The starting design was a nanobody directed at a recombinase family protein from Anaerotignum.

Target: MQRHIPLGYCVAQGKAQIDPENSQVVQAIYQAYDNGASCNAIAKDLTAKGIRTANQKAVWHCCMVGKILENKKYLGDGFYPKMIEEALFQRVQNRRKERAEKLGKSKHPKRA

Starting nanobody: QVQLVESGGGLVQSGDSLRLSCTASGRLFIFGTVGWYRQAPGKRRELVADISLLDITNYADSVKGRFTISRDNTKDTVYLQMNSLKPEDTAVYYCNAKRQNSDEQYWGKGTQVTVSS

The two are predicted to dock like this:
């Protein structure tokens, strides 16, 4: 049912908690993007490494990576604990904007 | 609790190669950064190389071009390929694993590498 829980969190006893394994995947996605990797390259690398998606599928697609990179819940709110530092999150958003401008302003990089 | 076990150390001659392995008792991918440090007698422990979950690498200047780090999360193992070994590479080599944005880290017991001239 509740497949809307972002990767890296789990819900126990009505509270969101950091998932110790999958939170490291989220951290790695942000770090790799901040270091210059494309969403498509990250998706291919996650797939090759056998890391499962939030829905436990074997194959990652760039749109899944993109959704993780834009998700403000990782900054923390009243329910989700903070997982991604604000500075890193902002650098990632700035880079996403820069790349979208170079590719003709697409926010859905179907050609990446 | 994660235990890290190093292997592959030994005594070799200058110019030889060695490959170190570090295997985790648990799943290695739960650590954002894994790597190798070394400590020679009378010296401080220093970073040799580390690697992120998605293969971003960092090397000490003294080993660049000679050493290569890699990780295989399906085997829960990190490797250090050491080529063109020199006597100054003689040290105990320690495996290290760090959880991103946390003070949580683990060390192996170390493996001795000795390079004779």
């Amino acid at each position: 049912m509740q497949r809307h829980i972002p990767l890296g969190y789990c819900v126990a006893q009505g509270k969101a908690q950091i998932d110790p394994e999958n939170s490291q995947v989220v951290q790695a996605i942000y770090q790799a993007y901040d270091n210059g990797a494309s969403c498509n390259a990250i998706a291919k690398d996650l797939t090759a490494k056998g890391i499962r998606t939030a829905n436990q599928k074997a194959v990652w697609h760039c749109c899944m990576v993109g959704k993780i990179l834009e998700n403000k819940k990782y900054l923390g709110d009243g329910f989700y604990p903070k997982m991604i530092e604000e500075a890193l999150f902002q650098r990632v958003q700035n880079r996403r904007k820069e790349r979208a401008e170079k590719l003709g302003k697409s926010k859905h990089p179907k050609r990446a | 609790q994660v235990q890290l076990v190093e292997s592959g150390g030994g005594l070799v001659q200058s110019g030889d190669s060695l490959r170190l392995s570090c295997t985790a008792s648990g799943r290695l991918f739960i650590f954002g950064t894994v790597g190798w440090y070394r400590q020679a007698p009378g010296k401080r422990r220093e970073l040799v190389a580390d690697i992120s979950l998605l293969d971003i690498t960092n090397y000490a200047d003294s080993v660049k071009g000679r050493f290569t780090i890699s990780r295989d999360n399906t085997k829960d193992t990190v490797y250090l390929q050491m080529n063109s070994l020199k006597p100054e590479d003689t040290a105990v080599y320690y495996c290290n694993a760090k959880r991103q944005n946390s003070d949580e880290q683990y060390w192996g017991k170390g493996t001795q590498v000795t390079v004779s001239s």

Residues are numbered sequentially along each chain, without an antibody numbering scheme. All structures and outcomes here are model predictions, and experiments might show something different.

The nanobody sat against a largely helical surface. Its CDR1 gathered around target E21 and Q24. Its CDR2 laid two leucines on a mostly nonpolar patch that included target V25, A28 and L46, while CDR3 reached target P20, Q24 and Q27.

## Variant 1: positions 31, 53 and 101

The mutations were F to R at position 31, L to I at 53 and N to W at 101. Binder F31 had grazed target Q24, L53 had packed against target V25, A28 and I51, and N101 had hydrogen-bonded to target Q27. The predicted interaction suffered greatly. No reliable pose emerged, and the three mutations could not be judged separately.

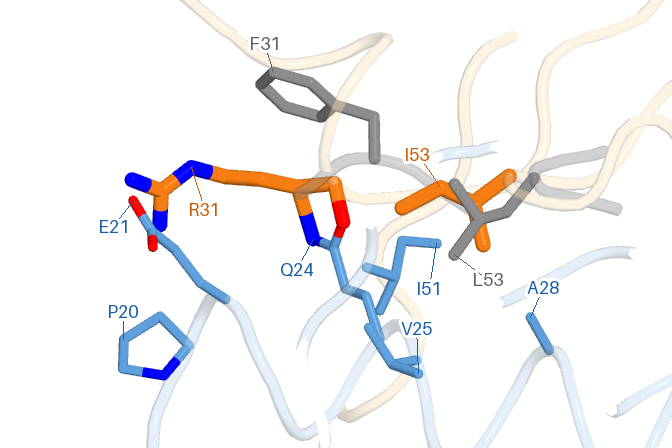
Binder L53I and F31R near target E21, Q24, V25, A28 and I51, with old side chains gray, new ones orange and target residues blue. These views use one predicted model apiece and draw its polar contacts as dashes; the description keeps to bonds found in a majority of the models.

## Variant 2: positions 27 and 31

R went to Y at position 27, and F to G at 31. Binder R27 had formed a salt bridge with target E21, while F31 brushed target Q24. Carrying these mutations, the binder was expected to attach far less firmly. Its placement became uncertain, perhaps because tyrosine cannot replace the charge or because glycine loosened CDR1.

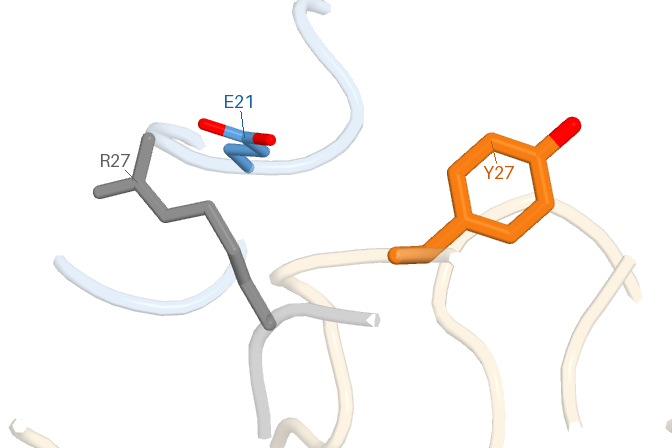
Binder R27Y beside target E21, laid onto the earlier pose.

## Variant 3: position 55

D became G at position 55, where binder D55 had paired with target K49 while lying near the like charge of target D45. The variant was predicted to bind much less strongly than the running best, and had no dependable pose. The salt bridge probably outweighed the repulsion, although glycine's flexibility may also have hurt.

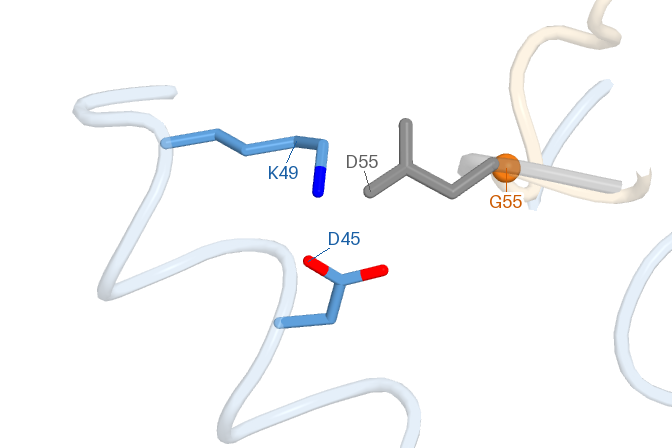
Binder D55G near target D45 and K49, laid onto the earlier pose.

## Variant 4: positions 53 and 99

This variant combined L to I at position 53 with R to T at 99. Binder L53 had rested on target V25, A28 and I51; R99 had hydrogen-bonded to the backbone of target P20 and lain against Q24. Once these were introduced, the modelled interaction weakened sharply, leaving no convincing pose. Isoleucine's earlier branching or threonine's short reach could have been responsible.

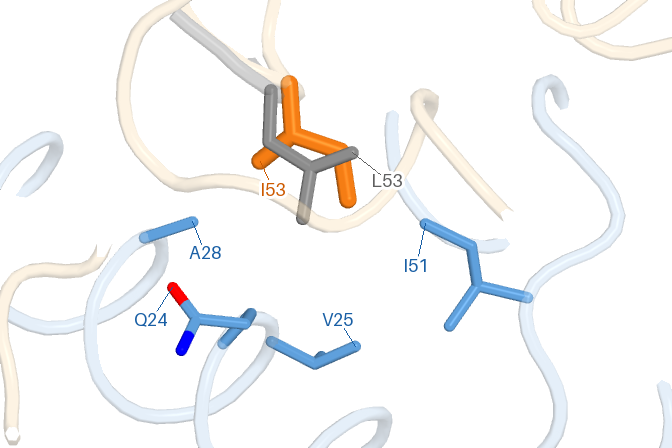
Binder L53I among target Q24, V25, A28 and I51.

## Variant 5: position 53

L was changed to H at position 53, the binder's contact with target V25, A28 and I51. The computed interaction suffered badly, and the binder could not be placed with confidence. A flat, polar ring presumably suited these aliphatic neighbours poorly.

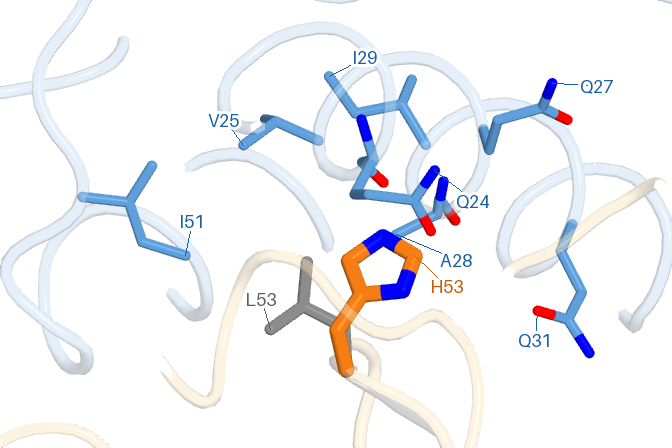
Binder L53H near target V25, A28 and I51, laid onto the earlier pose.

## Variant 6: positions 29, 53 and 56

The mutations were F to L at position 29, L to S at 53 and I to T at 56. Binder F29 had leaned on target E21, L53 on target V25, A28 and I51, and I56 on target Q31, A32 and N35. The binder was predicted to attach much less firmly, without a settled pose. Given variant 5, losing L53 was a plausible cause, though not an isolated one.

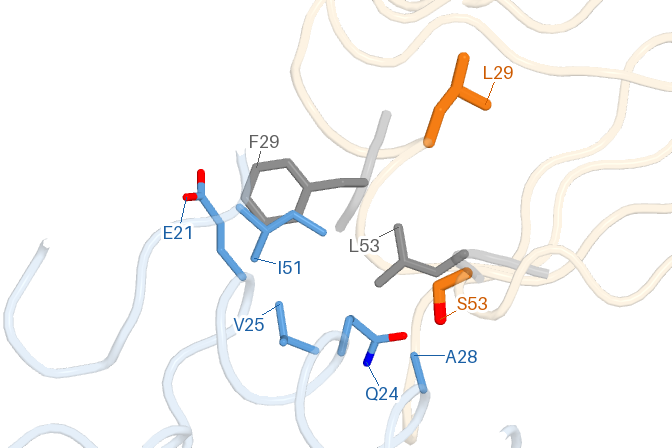
Binder L53S and F29L near target E21, V25, A28 and I51, laid onto the earlier pose.

## Variant 7: positions 30, 31 and 100

I went to L at position 30, F to Y at 31 and Q to H at 100. Binder I30 had touched target E21, and F31 had skimmed target Q24. Binder Q100 had lain against target Q27, with a backbone hydrogen bond to Q24. The variant was computed to bind more strongly than the running best and replaced it. All three positions kept their contacts, and binder L53 gained one with target Q24. The fit may have shifted subtly, but no single mutation could be credited.

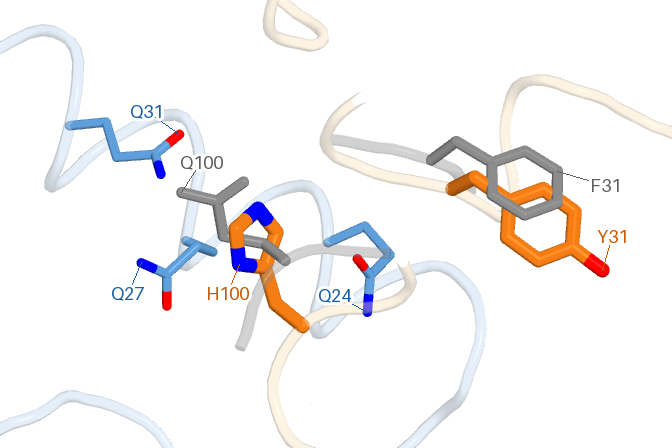
Binder Q100H and F31Y beside target Q24, Q27 and Q31.

## Variant 8: positions 56 and 105

I became T at position 56, and Q became E at 105. Binder I56 had by now packed against target A32 and N35, whereas Q105 had no lasting contact. With both introduced, the predicted interaction strengthened, and this became the running best. Binder T56 retained only target N35, and E105 stayed uninvolved; H100 gained packing on target Q24, while L53 lost target A28. These contacts did not clearly explain the gain.

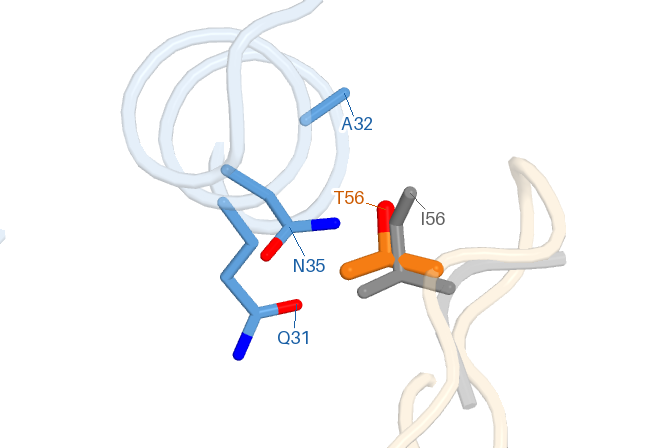
Binder I56T near target Q31, A32 and N35.

## Variant 9: positions 27 and 55

R was changed to K at position 27, and D to F at 55. Binder R27 and D55 had made salt bridges to target E21 and K49, respectively. The modelled interaction suffered heavily, and no trustworthy pose remained. Lysine kept its charge whereas phenylalanine did not, so the lost pairing with K49 was the likelier cause, in line with variant 3.

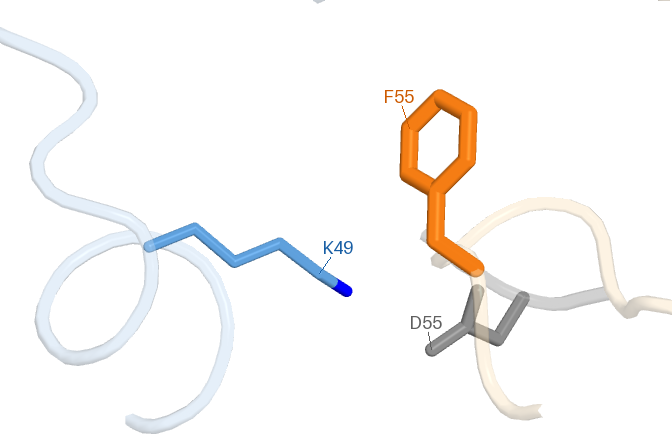
Binder D55F beside target K49.

## Variant 10: positions 53 and 99

The mutations were L to Y at position 53 and R to P at 99. Binder L53 now sat on target Q24 and V25, while R99 only grazed target P20 and Q24. Carrying the pair, the binder was expected to hold far less firmly, and its pose was unresolved. Tyrosine may have been too bulky, or proline may have distorted CDR3.

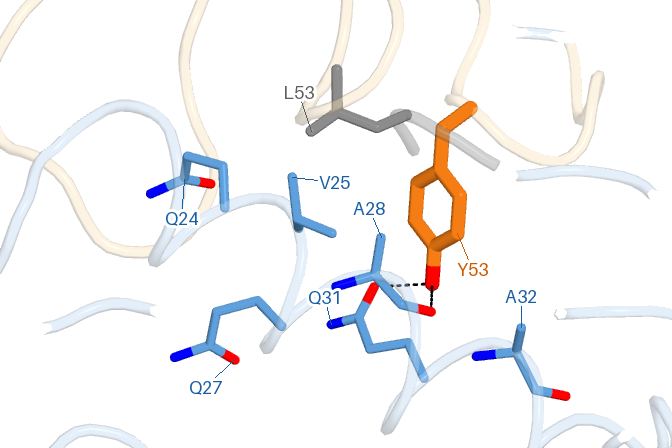
Binder L53Y near target Q24, V25, Q27 and A28.

## Variant 11: position 54

L became N at position 54, where binder L54 had nestled against target A28, I29 and L46. Predicted binding was much weaker than for the running best, with no reliable placement. Asparagine is close to leucine in size, so its polarity on this hydrophobic patch was the likely problem.

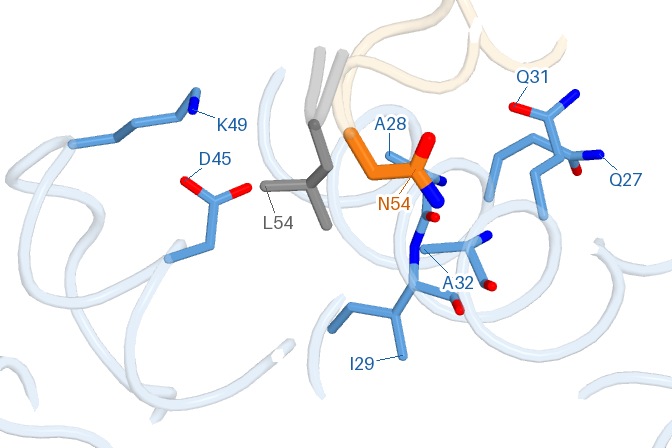
Binder L54N near target A28, I29, A32 and K49, laid onto the earlier pose.

## Variant 12: positions 53 and 100

L went to T at position 53, and H back to Q at 100. Binder L53 had touched target Q24 and V25; H100 had packed against target Q24 and Q27, with a backbone hydrogen bond to Q24. After these mutations, the computed interaction weakened greatly and the pose became doubtful. Since glutamine had made similar contacts in the starting design, suspicion fell mainly on the small, polar threonine.

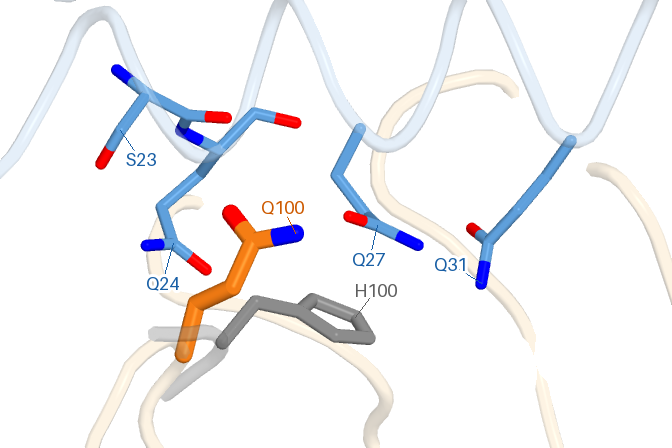
Binder H100Q near target S23, Q24, Q27 and Q31, laid onto the earlier pose.

## Variant 13: position 29

F was changed to S at position 29. Binder F29 had by this stage packed against target E21, V25 and I51. The predicted interaction benefited, and the variant became the running best. Binder S29 gave up that packing and hydrogen-bonded to target E21. A hydroxyl probably suited the carboxylate better than an aromatic ring had.

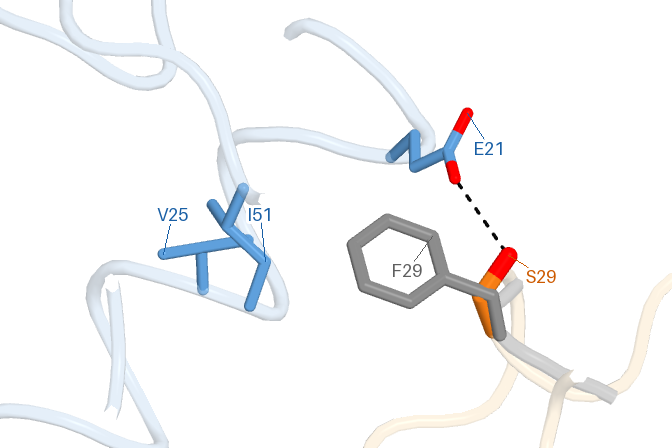
Binder F29S near target E21, V25 and I51.

## Variant 14: positions 30 and 54

L reverted to I at position 30, and L became H at 54. Binder L30 had lain against target E21, and L54 against target A28, I29 and L46. The binder was predicted to attach far less firmly and found no clear pose. Isoleucine had been accommodated at the start, so a polar residue at 54 again seemed the likelier cause.

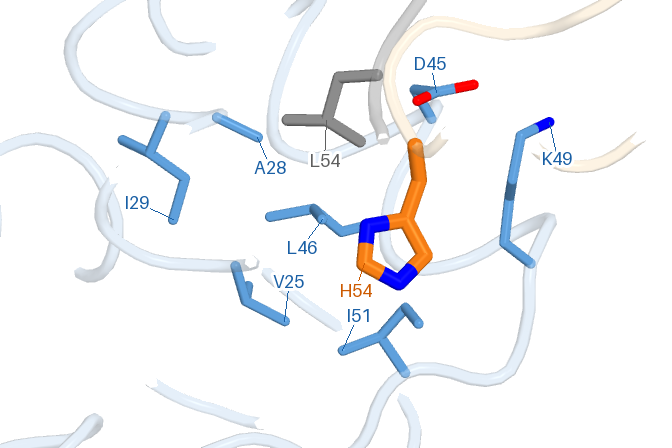
Binder L54H among target A28, I29, L46 and K49.

## Variant 15: positions 32 and 52

The mutations were G to T at position 32 and S to R at 52. The backbone of binder G32 had hydrogen-bonded to target Q24, while S52 lightly touched target A28 and Q31. The variant was modelled as binding much less strongly than the running best, with no credible pose. Either larger side chain might have crowded the target helix.

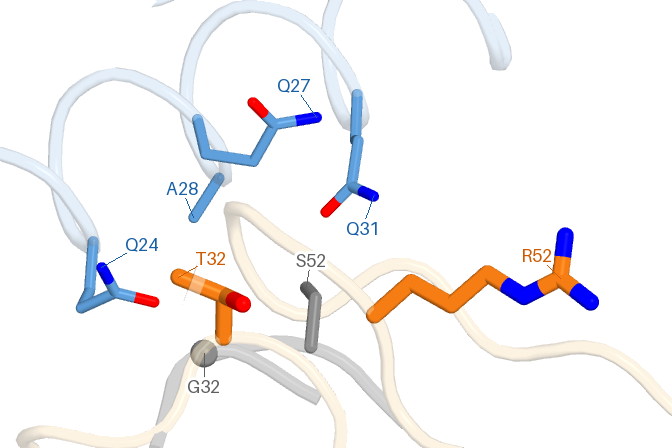
Binder G32T and S52R near target Q24, Q27, A28 and Q31, laid onto the earlier pose.

## Variant 16: position 52

S became G at position 52, where binder S52 had only skimmed target A28 and Q31. Once this was introduced, the predicted interaction weakened markedly. Binder G52 made no persistent target contact. So small a contact loss hardly explained the result; serine may instead have helped to shape CDR2.

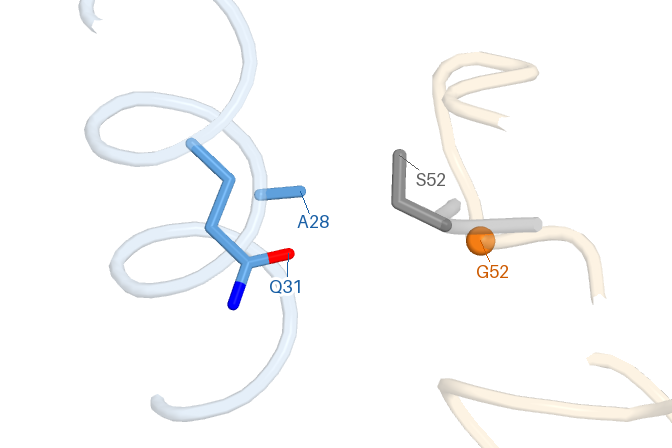
Binder S52G near target A28 and Q31.

## The resulting design

Variant 13 was the best overall, with a confidently modelled interface and far better predicted binding than the start. It carried F to S at position 29, I to L at 30, F to Y at 31, I to T at 56, Q to H at 100 and Q to E at 105. Its N101, though unmutated, now packed against target M83 and hydrogen-bonded to that residue's backbone.

Final nanobody: QVQLVESGGGLVQSGDSLRLSCTASGRLSLYGTVGWYRQAPGKRRELVADISLLDTTNYADSVKGRFTISRDNTKDTVYLQMNSLKPEDTAVYYCNAKRHNSDEEYWGKGTQVTVSS

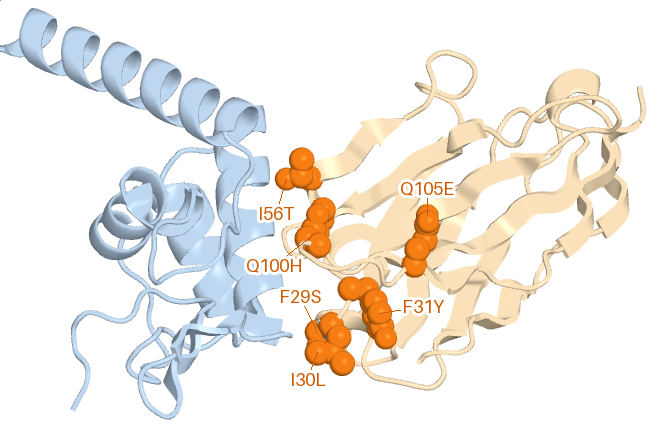
The final complex, with the target pale blue, the binder pale orange and side chains that differ from the start as orange spheres.

The predictions favored a hydrophobic core with polar partners around it. The core was binder L53 on target Q24 and V25, and binder L54 on target A28, I29 and L46. Every variant that replaced either leucine fared much worse. Around it, target K49 was best met by an acid at binder position 55, and target E21 by a small hydrogen-bond donor at 29, alongside the retained R27 and the packing of L30. Target Q24 took backbone hydrogen bonds from binder G32 and H100, and binder T56 sufficed against target N35.

The predictions argued against polar residues at binder positions 53 and 54, removing the acid at 55, and glycine at 52. Added bulk at 32 or 52 was also suspect, although it was tested only at both together.